Antibody Fv variants against PaREP2b

The target is PaREP2b, a protein from the archaeon Pyrobaculum. Its site spans two helical stretches, a strand residue and the adjoining loops, and mixes acidic side chains with a hydrophobic patch.

Target sequence: MSVIDPRDKHRFGEDATSLIYSHASATAKKHGVELVVESDYLRINGFEARRRDGVIEVDGITAEIDDEQWEAFITLALNHFVNTQQPPRGEALRQILFAIGATPRE

Starting Fv: VH: QVQLVQSGAEVKKPGASVKVSCKASGYTFTHAYIHWVRQAPGQGLEWMGYITLQVGLPKYNEKFKGKATMTSDTSASTAYMELSSLRSDDTAVYYCARQPNRETALDYWGQGTTVTVSS VL: DIVMTQSPSTLSASVGDRVTITCKASQSISSYLAWYQQKPGKAPKLLISDASTLQSGVPSRFSGSGSGTEFTLTISSLQPDDFATYFCQQIKFGTRTFGQGTKLEIK

This is the structural model for those sequences.
């Protein structure tokens, strides 16, 4: 069950981020998962996402990303982790990138 | 059959606001983005921004930050653009247009909404 | 922002002519370019995506080519319905910039 409905959270800001971070932290503790969340970095065990110079690097994908898109990415990735106990990979990752408007680089 | 239907023409005075609607039909609303494009009289097309519809996250052309506010109502399959503090040089036709999933171009366009700002 | 420059600004041609419209990007946009047709009082219509992919329902006399910084739209045998204004748009970068347009007029 999703803790945060993305459609009902019309924007990704302080309240939504704080709520999902709290749930993700609790989930990580419960399941023995290493969770790191920083201003330009996310790690869920072996899954890593980095933001450098306006570009997200994650799982072999690069895309242009601004501050608001990065915050939305973190929120949706943590929400996926809370709901599934797994980091978003493959199609789940692609759907998150589409949902936030990230434009792939080639 | 994909269709985007926009609200009707508006005549406003300087300093007022206007909110243009764009109602979508014929596809799953949240599986695409809605872009806004303006065309001043006798001029070319100017990209204003888009809104993602799964999460309602807008992306603005920097020129229009603070002027335009893009929102959506997924239960009504409708996107909105509000223009604030209108000036005479905001007089233009405003189009909404769809960017479908897995595409980057704008495949379907609304009929346009003329906004006229005059004293 | 990427500047998209179209040439010519106005083109006069006769029915049956082969016409070429050029669009130049200020930096590489790979193949991420779209072409639109607009008739007076009407919304733009997508003709070509990804530089060369013809949209469904668009006549085969339209074609697009190019990559990197230079792109062309070609109409192989001009028809009366083709007199319109044509716009390119870069669709690689977030600002989605349009060219200034090329008006195709009957000679």
């Amino acid at each position: 069950m999703s803790v945060i409905d993305p459609r009902d959270k019309h924007r990704f800001g302080e309240d939504a981020t704080s709520l999902i971070y709290s749930h993700a932290s609790a989930t990580a503790k419960k399941h023995g998962v290493e969770l790191v969340v920083e201003s330009d970095y996310l790690r869920i065990n072996g899954f890593e996402a980095r933001r450098r110079d306006g570009v997200i690097e994650v799982d072999g994908i690069t895309a242009e990303i601004d501050d608001e898109q990065w915050e939305a990415f973190i929120t949706l990735a943590l929400n996926h982790f809370v709901n599934t106990q797994q980091p978003p990979r493959g199609e789940a990752l692609r759907q998150i990138l589409f949902a936030i408007g990230a434009t792939p680089r080639e | 059959q994909v269709q985007l239907v926009q609200s009707g023409a508006e005549v406003k005075k300087p300093g007022a606001s206007v909110k243009v609607s764009c109602k979508a039909s014929g596809y799953t609303f949240t599986h695409a983005y809605i872009h806004w494009v303006r065309q001043a009289p006798g001029q070319g097309l100017e990209w204003m921004g888009y809104i993602t519809l799964q999460v309602g996250l807008p992306k603005y052309n920097e020129k229009f930050k603070g002027k335009a506010t893009m929102t959506s109502d997924t239960s009504a399959s409708t996107a909105y653009m509000e223009l604030s503090s209108l000036r005479s040089d905001d007089t233009a036709v405003y189009y909404c247009a769809r960017q479908p999933n897995r595409e980057t171009a704008l495949d379907y366009w609304g009929q346009g909404t003329t906004v006229t700002v005059s004293s | 922002d990427i500047v998209m420059t179209q040439s010519p600004s106005t083109l006069s041609a006769s029915v049956g002519d082969r016409v070429t419209i050029t669009c130049k990007a200020s930096q590489s946009i790979s193949s991420y370019l779209a072409w639109y047709q607009q008739k007076p009082g009407k919304a733009p219509k997508l003709l070509i995506s990804d530089a060369s992919t013809l949209q469904s329902g668009v006549p085969s006399r339209f074609s697009g080519s190019g990559s990197g910084t230079e792109f062309t739209l070609t109409i192989s045998s001009l028809q009366p319905d083709d007199f319109a204004t044509y716009f390119c748009q870069q669709i690689k970068f977030g600002t989605r910039t349009f060219g200034q347009g090329t008006k195709l007029e009957i000679k």

The structures and binding effects described here all come from computation, and none has been measured. HC and LC mark the binder's heavy and light chains, and residues without either label belong to the target. Numbering is sequential along each chain. Each round is compared with the reference, the best design up to that point.

Round 1. The binder bearing HC Y33->V, in CDR-H1, is predicted to fall far short of the starting design. The tyrosine lies against target F98 and G101 and hydrogen-bonds to the F98 backbone, while the valine variant cannot be placed reliably on the target. A short, branched side chain probably cannot span that gap, and it has no group to make the bond.

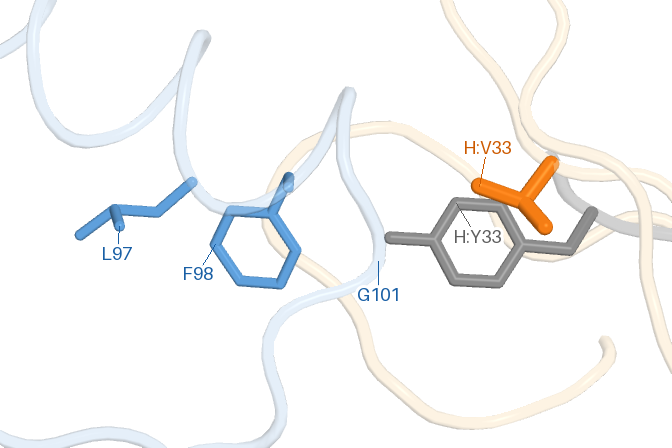
HC Y33->V near target L97, F98 and G101, with the old side chain in gray, the new one in orange and target residues in blue. Throughout, dashed lines are the polar contacts of just the one model drawn; some don't hold up in repeat predictions, and the text doesn't count them.

Round 2. HC Y50->H, in CDR-H2, makes for a much worse predicted binder. The tyrosine hydrogen-bonds to the backbone of target G101, and with histidine no dependable binding geometry emerges. Histidine can also form hydrogen bonds, but may be too short to make this one.

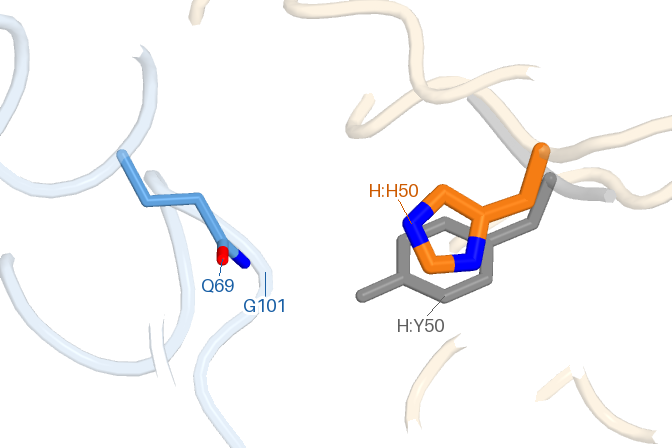
HC Y50->H beside target Q69 and G101.

Round 3. In the model, the HC N101->Q variant binds more strongly than the reference. This CDR-H3 residue still rests on target F98, and the extra methylene apparently lets its amide reach Q95 for a hydrogen bond. HC Y33 also gains a bond to the G101 backbone. The variant becomes the reference.

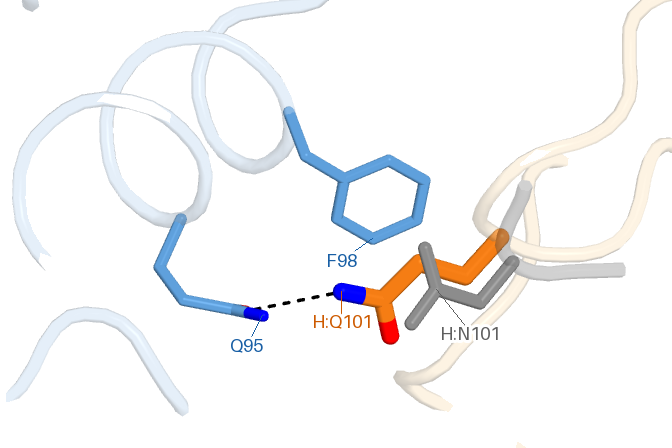
HC N101->Q with target Q95 and F98.

Round 4. Carrying LC G94->Q, in CDR-L3, the binder is expected to be far stronger than the reference. Glycine offers only a main-chain hydrogen bond to target E64. Glutamine keeps it, leans on E64, and adds bonds to Q69 and to the backbones of E64 and G101. Its amide can both donate and accept, which likely lets it bridge the two stretches of the site. The mutation is carried forward.

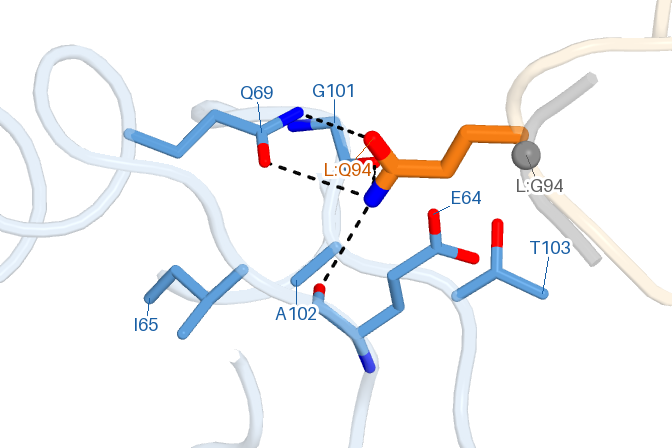
LC G94->Q among target E64, Q69 and G101.

Round 5. The binder bearing LC Q94->T is predicted to underperform the reference. Threonine bonds to target E64 through both main chain and side chain, but the links to Q69 and G101 disappear, presumably for lack of length. HC T52 also loses its bond to the A99 backbone. Glutamine stays.

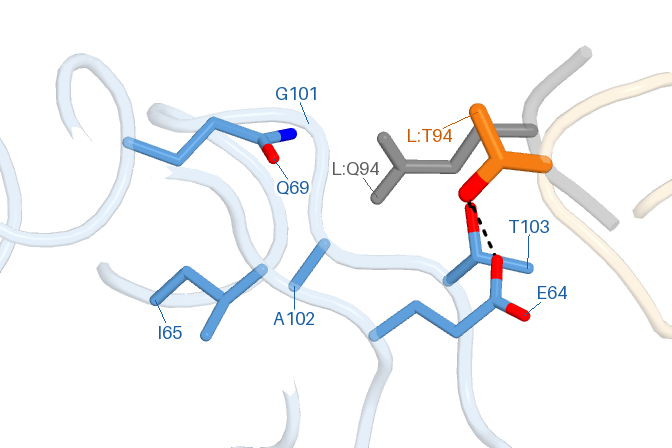
LC Q94->T near target E64, Q69 and G101.

Round 6. HC Y33->D makes for a far poorer binder in the computation. No trustworthy arrangement of the complex is found, so there are no new contacts to read. Aspartate lacks the ring that covers target F98 and G101, and its charge would be a poor match for backbone carbonyls. The reference stands.

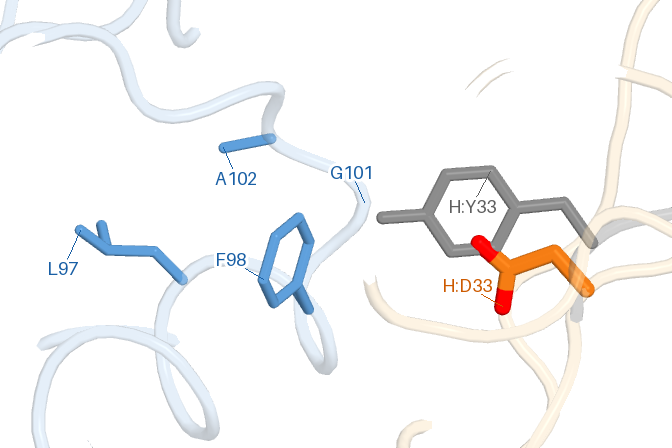
HC Y33->D by target L97, F98, G101 and A102.

Round 7. The HC Q54->K variant, altered in CDR-H2, is modelled to bind about as strongly as the reference. Lysine sits against target F98 and A99 as glutamine does, and adds a hydrogen bond to Q95. Meanwhile HC Q101 loses its own bond to Q95, and HC R102 its salt bridge with E91. Gain and losses may cancel, and the mutation is not kept.

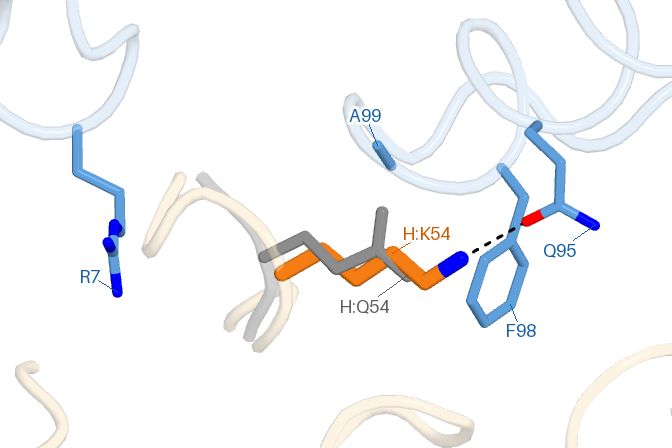
HC Q54->K with target Q95, F98 and A99.

Round 8. With HC Q54->L, predicted binding is essentially no different from the reference. Leucine retains the contact with target A99 but not with F98, suggesting that neither the amide nor that F98 contact contributes much. Glutamine remains.

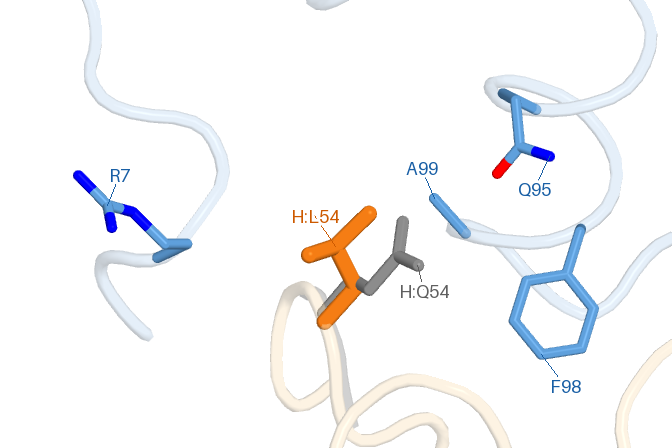
HC Q54->L next to target Q95, F98 and A99.

Round 9. The binder bearing LC Q94->Y is computed to trail the reference by a wide margin. Tyrosine only grazes target E64 and makes none of glutamine's hydrogen bonds, even the main-chain one. The rigid ring is probably too bulky to settle there. Elsewhere HC K59 comes against Q69 and HC Q54 leaves F98. The reference is unchanged.

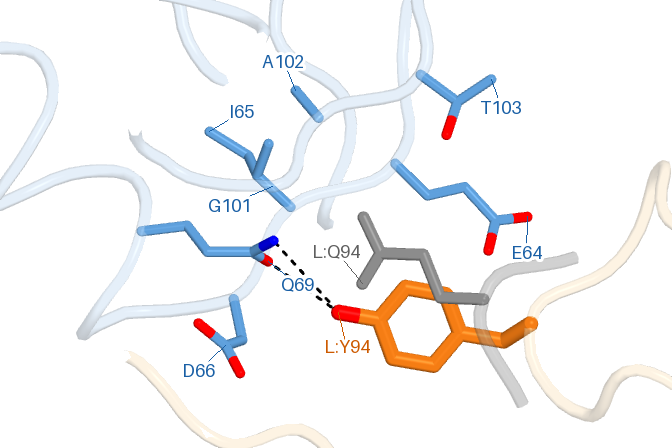
LC Q94->Y among target E64, D66, Q69 and G101.

Round 10. Against the target, HC Y33->H makes for a worse predicted binder. Histidine preserves the contact with F98 and the bond to its backbone, but the smaller ring no longer covers G101, which HC Y50 now touches. Also lost are the HC Q54 contact with F98, the HC Q101 bond to Q95 and the LC Q94 bond to the G101 backbone. A polar ring seems only a partial substitute, and tyrosine stays.

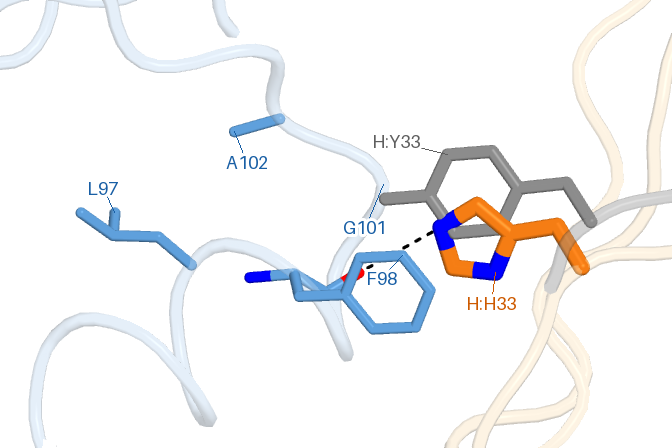
HC Y33->H beside target F98 and G101.

Round 11. The computation suggests that the LC F93->R variant binds more strongly than the reference. In this CDR-L3 position, phenylalanine merely brushes target E64, whereas arginine lies along it and forms a salt bridge. Pairing a positive charge with the carboxylate likely explains the gain. This is the new reference.

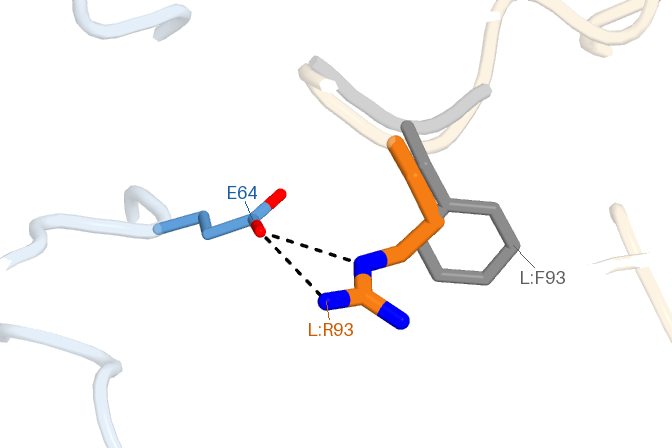
LC F93->R with target E64.

Round 12. Carrying HC Q101->L, the binder is expected to roughly match the reference. Leucine stays on target F98 but cannot bond to Q95. HC T52, HC L57 and HC R102 gain contacts with A99, I100 and F98 respectively, while HC Q54 loses F98. The Q95 bond thus looks dispensable, perhaps because packing compensates. Glutamine is retained.

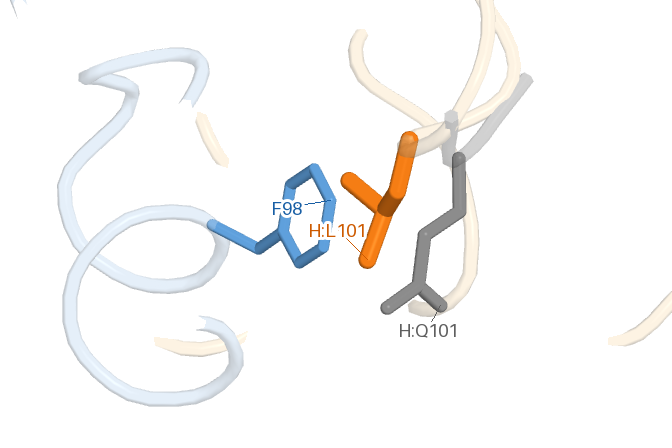
HC Q101->L at target F98, with the previous binder superimposed on the new pose.

Round 13. The binder bearing LC Q94->M is predicted to do far worse than the reference. Methionine holds the main-chain bond to target E64 and touches I65, but the other hydrogen bonds vanish. HC K59 gains a salt bridge with E68 and contacts with D66 and Q69, without making up the difference. Since methionine has similar length, the amide appears to be what matters. The mutation is dropped.

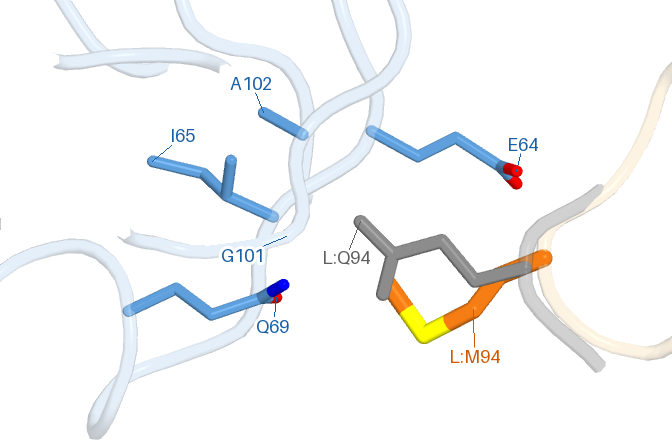
LC Q94->M near target E64, I65, Q69 and G101.

Round 14. HC K59->Q, in CDR-H2, makes for a much weaker binder in the model. Lysine forms a salt bridge with target D66, and the neutral variant has no reliable placement. The charge pair probably helps anchor the Fv, and lysine stays.

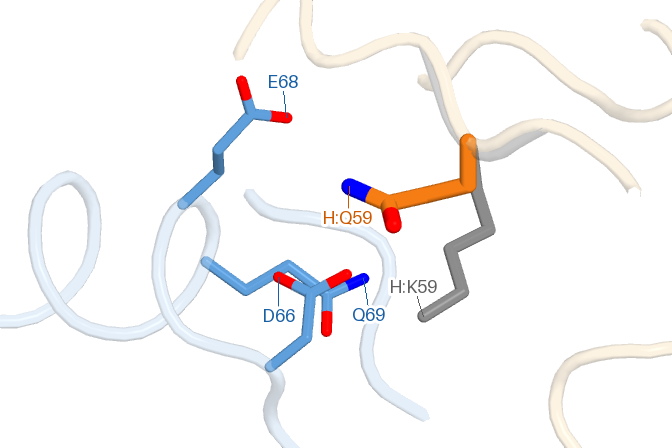
HC K59->Q by target D66, E68 and Q69, with the variant superimposed on the earlier design's pose.

Round 15. The HC Y33->F variant is predicted to bind less strongly than the reference. Without the hydroxyl, the ring still touches target G101 but loses its F98 contact and the bonds to both residues' backbones. HC Q54 leaves F98 and HC Q101 loses its Q95 bond, while HC V55 meets I100 and HC R102 meets F98. The penalty is smaller than with valine or aspartate, suggesting that ring and hydroxyl each contribute. Tyrosine is kept.

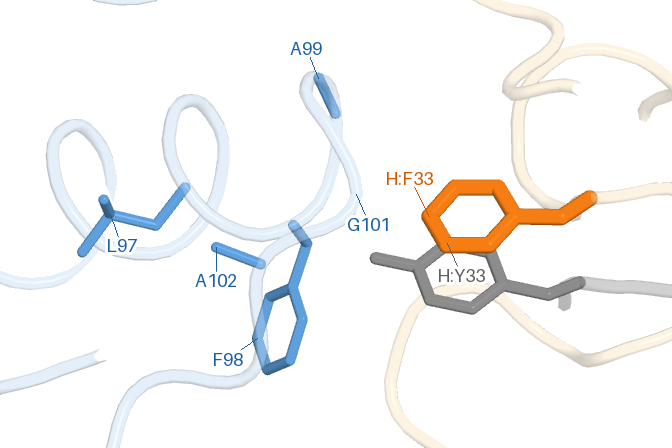
HC Y33->F alongside target F98, A99 and G101.

The best design overall is the reference set in round 11. It combines HC N101->Q, LC G94->Q and LC F93->R, and is predicted to bind far better than the start, with a confidently modelled interface.

Final Fv: VH: QVQLVQSGAEVKKPGASVKVSCKASGYTFTHAYIHWVRQAPGQGLEWMGYITLQVGLPKYNEKFKGKATMTSDTSASTAYMELSSLRSDDTAVYYCARQPQRETALDYWGQGTTVTVSS VL: DIVMTQSPSTLSASVGDRVTITCKASQSISSYLAWYQQKPGKAPKLLISDASTLQSGVPSRFSGSGSGTEFTLTISSLQPDDFATYFCQQIKRQTRTFGQGTKLEIK

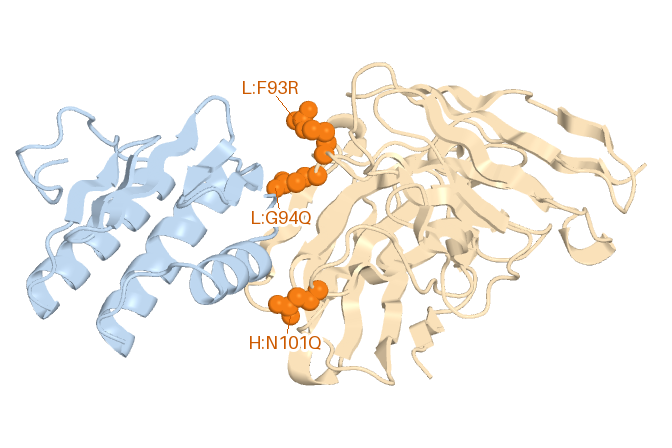
The whole final complex, with the target in pale blue, the binder in pale orange and side chains that differ from the start as orange spheres.

The predictions favor a binder that hydrogen-bonds to the target's backbone around F98 and G101. That calls for tyrosine at HC 33, with both ring and hydroxyl, tyrosine at HC 50, and glutamine at LC 94, which links G101 to E64 and Q69. They also favor positive charges opposite the acidic residues: lysine at HC 59 for D66 and arginine at LC 93 for E64.

There is more freedom beside F98 and A99. At HC 101, glutamine is preferred to asparagine and leucine does about as well as glutamine, while HC 54 accepts glutamine, lysine or leucine. The predictions argue against shrinking either tyrosine, removing the HC Y33 hydroxyl, neutralizing HC K59, or placing a short, nonpolar or bulky aromatic residue at LC 94.